Side-chain swaps in a nanobody against a DUF2653 domain-containing protein

The target is a DUF2653 domain-containing protein: METIKISEQELINALCIYIAEKRQVGPEEVLVELMYDDDYGFSAEVEVNGRQQILIQANLIEALRLLLDREYNVNPFAARLQLELDDEEGIYALAKFNNSDD

The starting nanobody, numbered sequentially along its chain, is: EVQVVESGGGLVQPGGSLRLSCAASGFSLSSKKYLLGWYRQAPGNQHERVAIIFGSDNTYYPDSVKGRFTISRDNAKNTGYLQMNSLKSEDTAVYYCAAIPFYGEDLSYWGQGTQVTVSS

Backbone model:
């Protein structure tokens, strides 16, 4: 089993790219704030052109699969994705692969 | 119909304080369906997030206002608040309350805004 660790900055960049493609803007035009709440789970507030939207955990996972597909060049649906919160590392992700199918 | 209406803006001297109110209707501020947020826009600038509060009372603030501004709500009155202390001239803006759908893809519901002017 292999694990890819996706840092907080990589996750933020992935969300910028994900939203930029949906909104047809440059990634630098997207502002992202990662958030966590015990009742709401992981989420992000994103802003494009003065308009705000909440991305829920399902949206964060979708952006991570896009990152895996494009930047890591792996099958993004072969990964079990976990979001994590750490006092020092912030909000990051782990992509865990089962290599038995290869 | 989901609506929010701001009030409490005005003219204040630097170092002063104001409390803004956000009266909500068409939804409950205690519901997990919506977050409450405060945003502001100064002339010539984009909107800036000033505060978000979750139904759990967890809050998020940008560095520009952290320690000076406090978001809160009164679920019995279905009303949100933004307490603004130690006001600076750069806090001059129109302040908006927003009901932000947490689930789904709907855009936020914004009020008409209330002007806050910090001037000598």
């Amino acid at each position: 089993m292999e694990t890819i660790k996706i840092s907080e900055q990589e996750l933020i960049n992935a969300l910028c790219i994900y939203i930029a493609e949906k909104r047809q803007v440059g990634p630098e035009e997207v502002l992202v704030e990662l958030m966590y709440d015990d009742d709401y789970g992981f989420s992000a507030e994103v802003e494009v052109n003065g308009r705000q939207q909440i991305l829920i955990q399902a949206n964060l996972i979708e952006a991570l699969r896009l990152l895996l597909d494009r930047e890591y060049n792996v099958n993004p649906f072969a990964a079990r994705l976990q979001l994590e919160l750490d006092d020092e590392e912030g909000i990051y992700a782990l992509a865990k692969f089962n290599n038995s199918d290869d | 119909e989901v609506q929010v209406v701001e009030s409490g803006g005005g003219l204040v001297q630097p170092g002063g304080s104001l409390r803004l109110s956000c009266a909500a209707s068409g939804f409950s501020l205690s519901s997990k369906k919506y977050l409450l947020g405060w945003y502001r826009q100064a002339p010539g600038n984009q909107h800036e997030r000033v505060a978000i509060i979750f139904g759990s009372d967890n809050t998020y603030y940008p560095d520009s206002v952290k320690g000076r501004f406090t978001i809160s709500r009164d679920n019995a009155k279905n009303t949100g608040y933004l307490q603004m202390n130690s006001l600076k001239s750069e806090d001059t803006a129109v302040y908006y309350c927003a009901a932000i759908p947490f689930y789904g893809e709907d855009l936020s519901y914004w009020g008409q805004g209330t002007q806050v002017t910090v001037s000598s």

All structures and binding outcomes here are computed predictions, and none comes from an experiment.

The first candidate swaps F to Y at position 102 and L to I at position 107, both in CDR3, and is predicted to be harmful. Neither version can be placed reliably on the target, so contacts offer no explanation. The starting nanobody remains the reference, the best design so far.

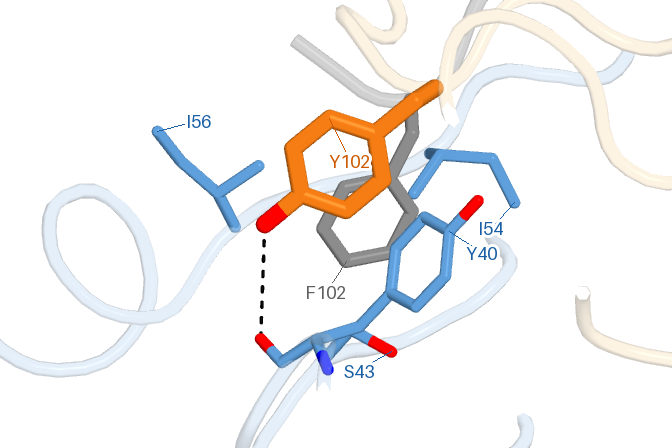
F to Y at position 102 near target Y40, S43, I54 and I56, with the old side chain gray, the new one orange and target residues blue. The close-ups each come from a single predicted structure, whose polar contacts are dashed; the text goes by what most predictions agree on, which may be fewer bonds.

Swapping Y to D at position 60, in CDR2, is expected to hurt. An aromatic ring gives way to a small acid, but the binding geometry is too uncertain to say why that matters.

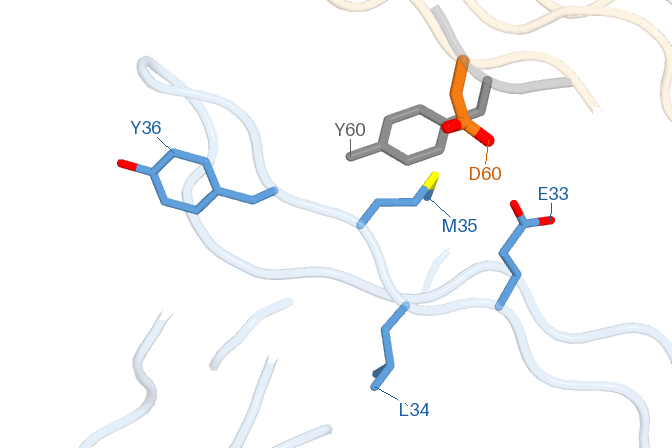
Y to D at position 60, with target E33, M35 and Y36.

With L to W at position 35 in CDR1 and N to D at position 58 in CDR2, computed binding goes down. There is again no dependable structure, and neither swap can be blamed alone.

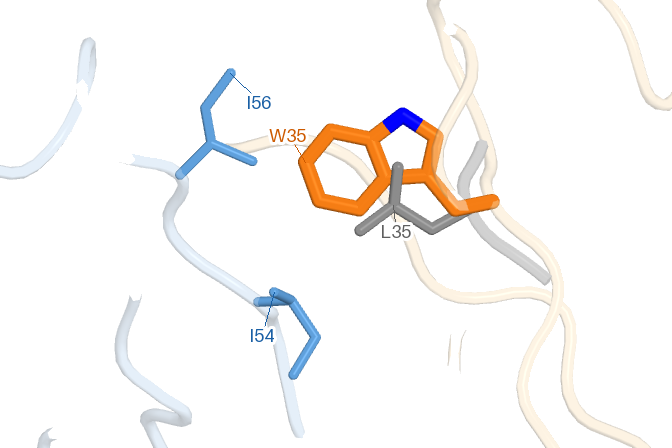
L to W at position 35 near target I54 and I56, with the old binder overlaid on the new pose.

Two CDR2 swaps, G to A at position 55 and N to T at position 58, are predicted to be very helpful. A defined interface appears, in which A55 rests against target Y40 and T58 hydrogen-bonds to target D37. A hydroxyl is a good partner for a carboxylate, though either swap could supply the gain. This candidate becomes the reference.

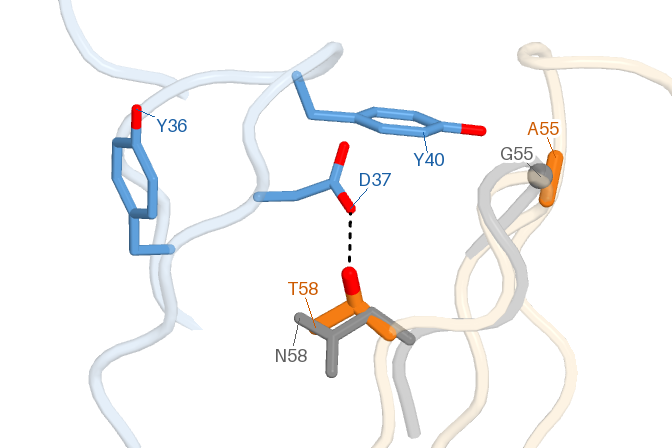
G to A at position 55 and N to T at position 58, with target Y36, D37 and Y40.

Computed binding goes up with A to G at position 55 and I to K at position 100, in CDR3. The restored glycine meets target Y40 through a backbone hydrogen bond instead of packing. Where I100 lay against target I54, K100 forms a salt bridge with target E45. That charge pairing may outweigh losses elsewhere, including the salt bridge from binder R49 to target E33, but its effect is not isolated. Both swaps carry forward.

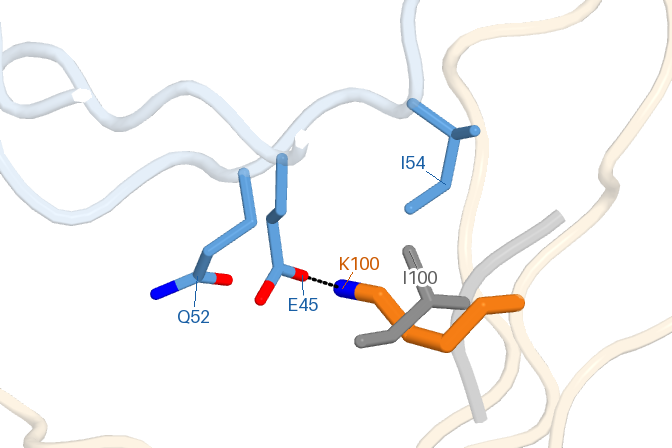
I to K at position 100, with target E45, Q52 and I54.

Pairing K to I at position 100 with P to L at position 101 is predicted to be severely damaging. In the reference, K100 pairs with target E45 and P101 grazes target I54, whereas this candidate has no reliable placement. An earlier candidate formed an interface with I100, so losing proline's restraint on the loop may matter alongside losing the charge.

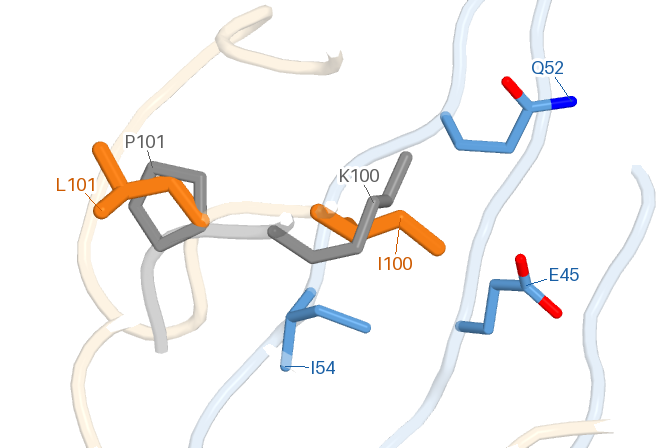
K to I at position 100 and P to L at position 101, with target E45, Q52 and I54.

Swapping Y to D at position 103, in CDR3, is expected to help greatly. The tyrosine leaned on target I56, while the aspartate only brushes target I54 and I56. The gains lie elsewhere: binder L35 and K100 now pack against target I54, and K100 also against target E45. Removing a bulky ring plausibly lets these residues settle closer. This candidate is the new reference.

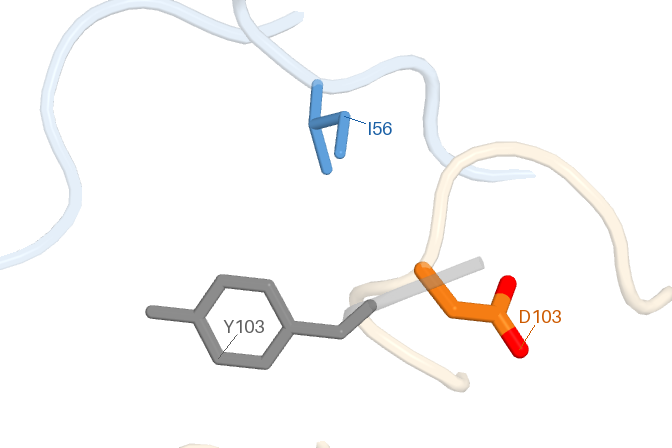
Y to D at position 103, with target I56.

With T to V at position 58 and D to I at position 103, computed binding drops sharply. Valine keeps threonine's shape and its packing against target D37, but lacks the hydroxyl for the hydrogen bond. I103, like the aspartate, makes little contact, yet neighbouring G104 loses its backbone bond to target I54. Either the missing hydroxyl or a hydrophobic residue at 103 could be responsible.

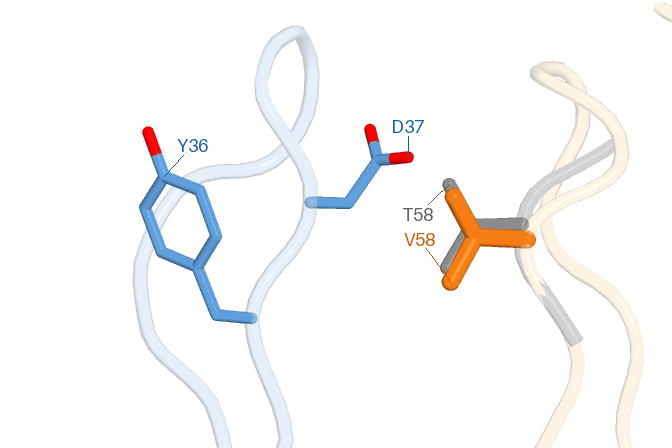
T to V at position 58, with target Y36 and D37.

The candidate with K to L at position 32, in CDR1, and E to S at position 105, in CDR3, is predicted to be very harmful. Leucine still lies against target Y40 and adds a backbone bond to it, but lysine's hydrogen bond to the target D39 backbone is gone. Position 105 skims target Q53 and I54 either way. The lost bond may contribute, as may the loss of binder G104's pairing with target I54.

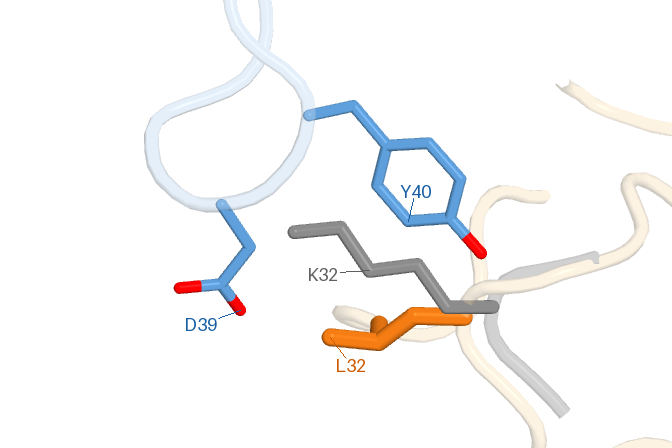
K to L at position 32, with target D39 and Y40.

Together, Y to L at position 60 and S to R at position 108, in CDR3, are expected to hurt badly. In the reference, Y60 covers target M35 and hydrogen-bonds to the backbone of target Y36, while S108 pairs backbone to backbone with target Q52. The candidate no longer has a well-defined interface. Leucine lacks tyrosine's hydroxyl and arginine may crowd the target strand, so both are suspects.

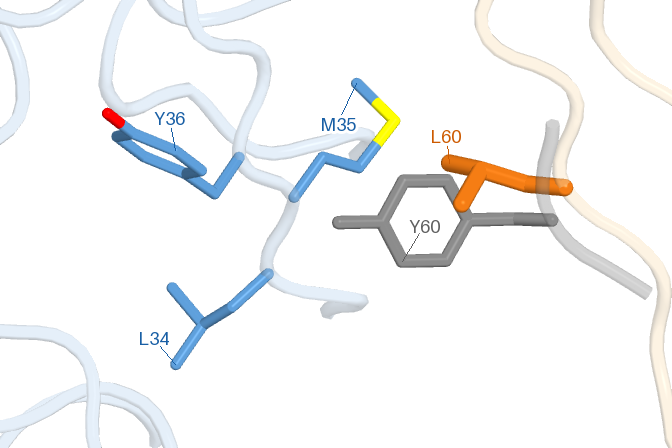
Y to L at position 60, with target L34, M35 and Y36.

In CDR3, D to Q at position 106 with L to S at position 107 is predicted to be tolerated. Position 106 stays at the fringe of target Q52 and Q53, and serine gives up leucine's packing against target R51. New hydrogen bonds from binder Y39 and H47, to target Q52 and E47 respectively, may compensate. With no clear gain, the reference stands.

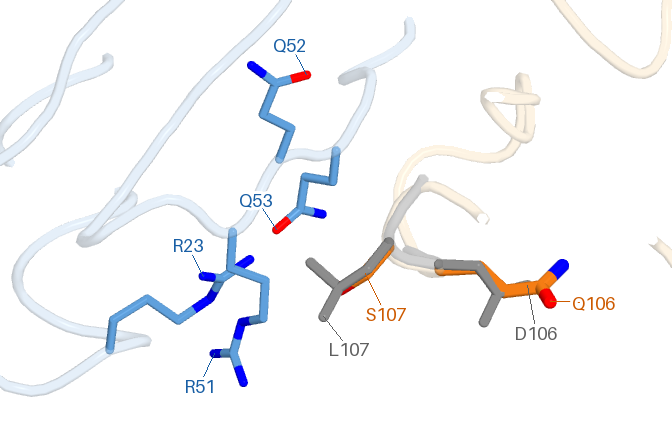
D to Q at position 106 and L to S at position 107, with target R51, Q52 and Q53.

Computed binding falls steeply with S to I at position 56, in CDR2, and S to R at position 108. The serines hydrogen-bonded to target D37 and the target Q52 backbone respectively, and without them the placement becomes uncertain. Both candidates carrying R108 behave this way, which casts suspicion on arginine without clearing isoleucine.

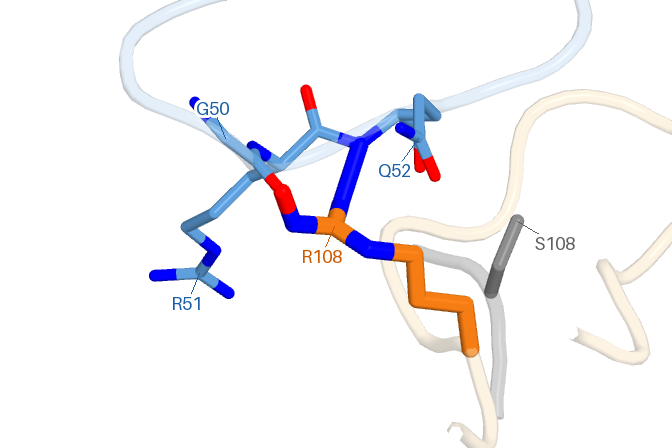
S to R at position 108, with target G50, R51 and Q52.

On its own, S to Y at position 108 is predicted to be highly damaging. Tyrosine lies against target Q52 and Q53 and hydrogen-bonds to target E45 and the Q53 backbone. However, the backbone pairing with target Q52 disappears, as does packing by binder R49, I52 and K100 against target E33, M35 and E45 respectively. A large residue here seems to displace the wider interface, which also fits the arginine results.

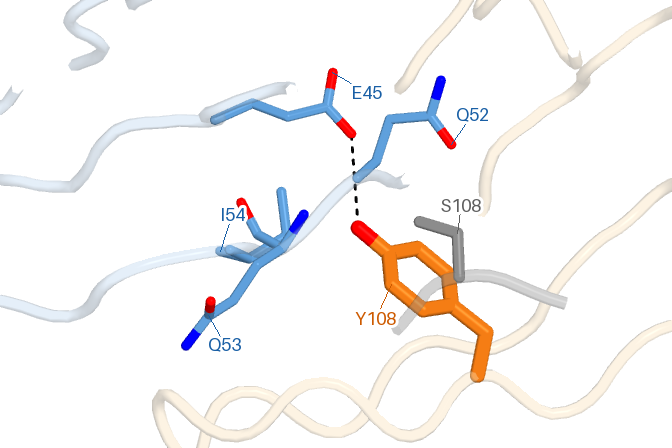
S to Y at position 108, with target E45, Q52 and Q53.

Combining S to A at position 56 with G to A at position 104, in CDR3, is expected to hurt greatly. A56 has no hydroxyl and bonds to target D37 through its backbone. A104 keeps glycine's backbone bond to target Q53 but loses the one to target I54. The loop may need glycine's flexibility, although the two effects cannot be separated.

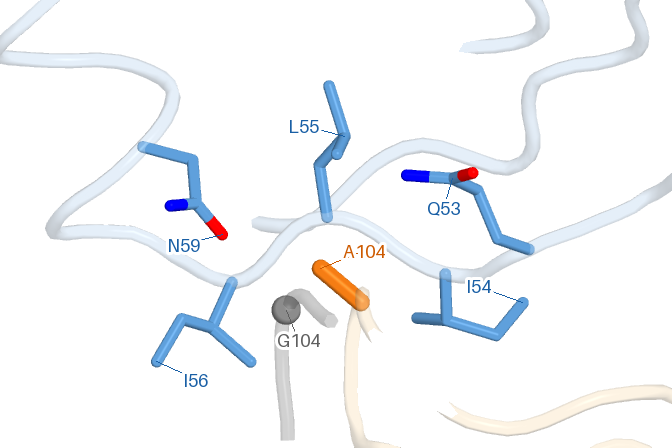
G to A at position 104, with target Q53, I54 and L55.

Swapping S to T at position 31, in CDR1, is predicted to be harmless. Serine scarcely reaches target Y40, whereas threonine makes a backbone hydrogen bond to it. That bond apparently adds little, and the swap is not kept.

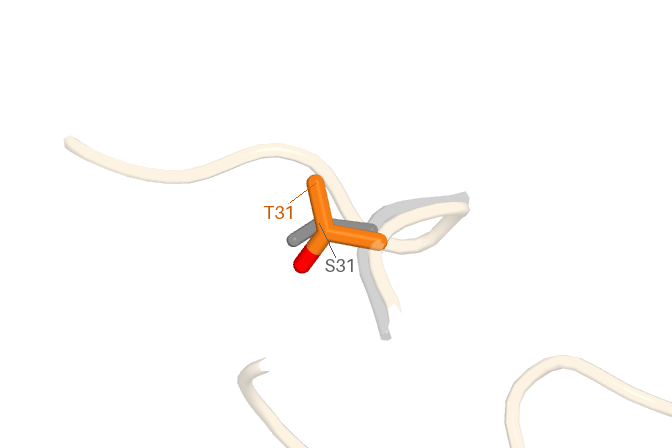
S to T at position 31, with no target residue close enough to draw.

With F to M at position 102, computed binding goes down markedly. Phenylalanine spans target Y40, S43, I54 and I56, while methionine retains only Y40 and I54. Binder W110 also loses its hydrogen bond to target Q52. A broad, rigid ring probably fills this largely hydrophobic patch better than a flexible chain.

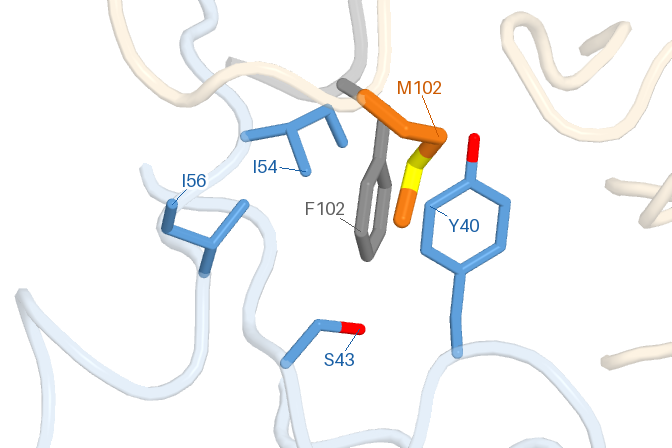
F to M at position 102, with target Y40, S43, I54 and I56.

The best design overall carries N to T at position 58, I to K at position 100 and Y to D at position 103. Its predicted binding is far better than that of the start, and its interface is modelled with confidence.

Its sequence is: EVQVVESGGGLVQPGGSLRLSCAASGFSLSSKKYLLGWYRQAPGNQHERVAIIFGSDTTYYPDSVKGRFTISRDNAKNTGYLQMNSLKSEDTAVYYCAAKPFDGEDLSYWGQGTQVTVSS

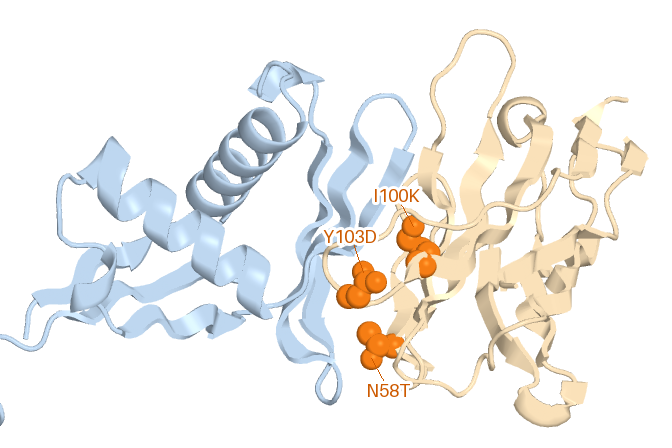
The whole final complex, with the target pale blue, the binder pale orange and side chains that differ from the start as orange spheres.

Against this target, the predictions favor polar partners for its acidic residues: hydroxyls at binder positions 56 and 58 for target D37, and a lysine at 100, supported by framework Y39 and R49, for target E45. They also favor binder K32, which reaches the target D39 backbone. The hydrophobic surface is best served by binder F102 and L35 over target Y40 and I54, and by binder I52, F54 and Y60 over target M35.

Along the target strand from Q52 to I54, the predictions favor small residues that allow backbone pairing, namely binder G104 and S108. They prefer aspartate to tyrosine at binder position 103 and leave some freedom at 31, 106 and 107. They argue against bulk at 108 and removing the ring at 102 and, less certainly because those swaps came in pairs, against removing the hydroxyls at 56 and 58.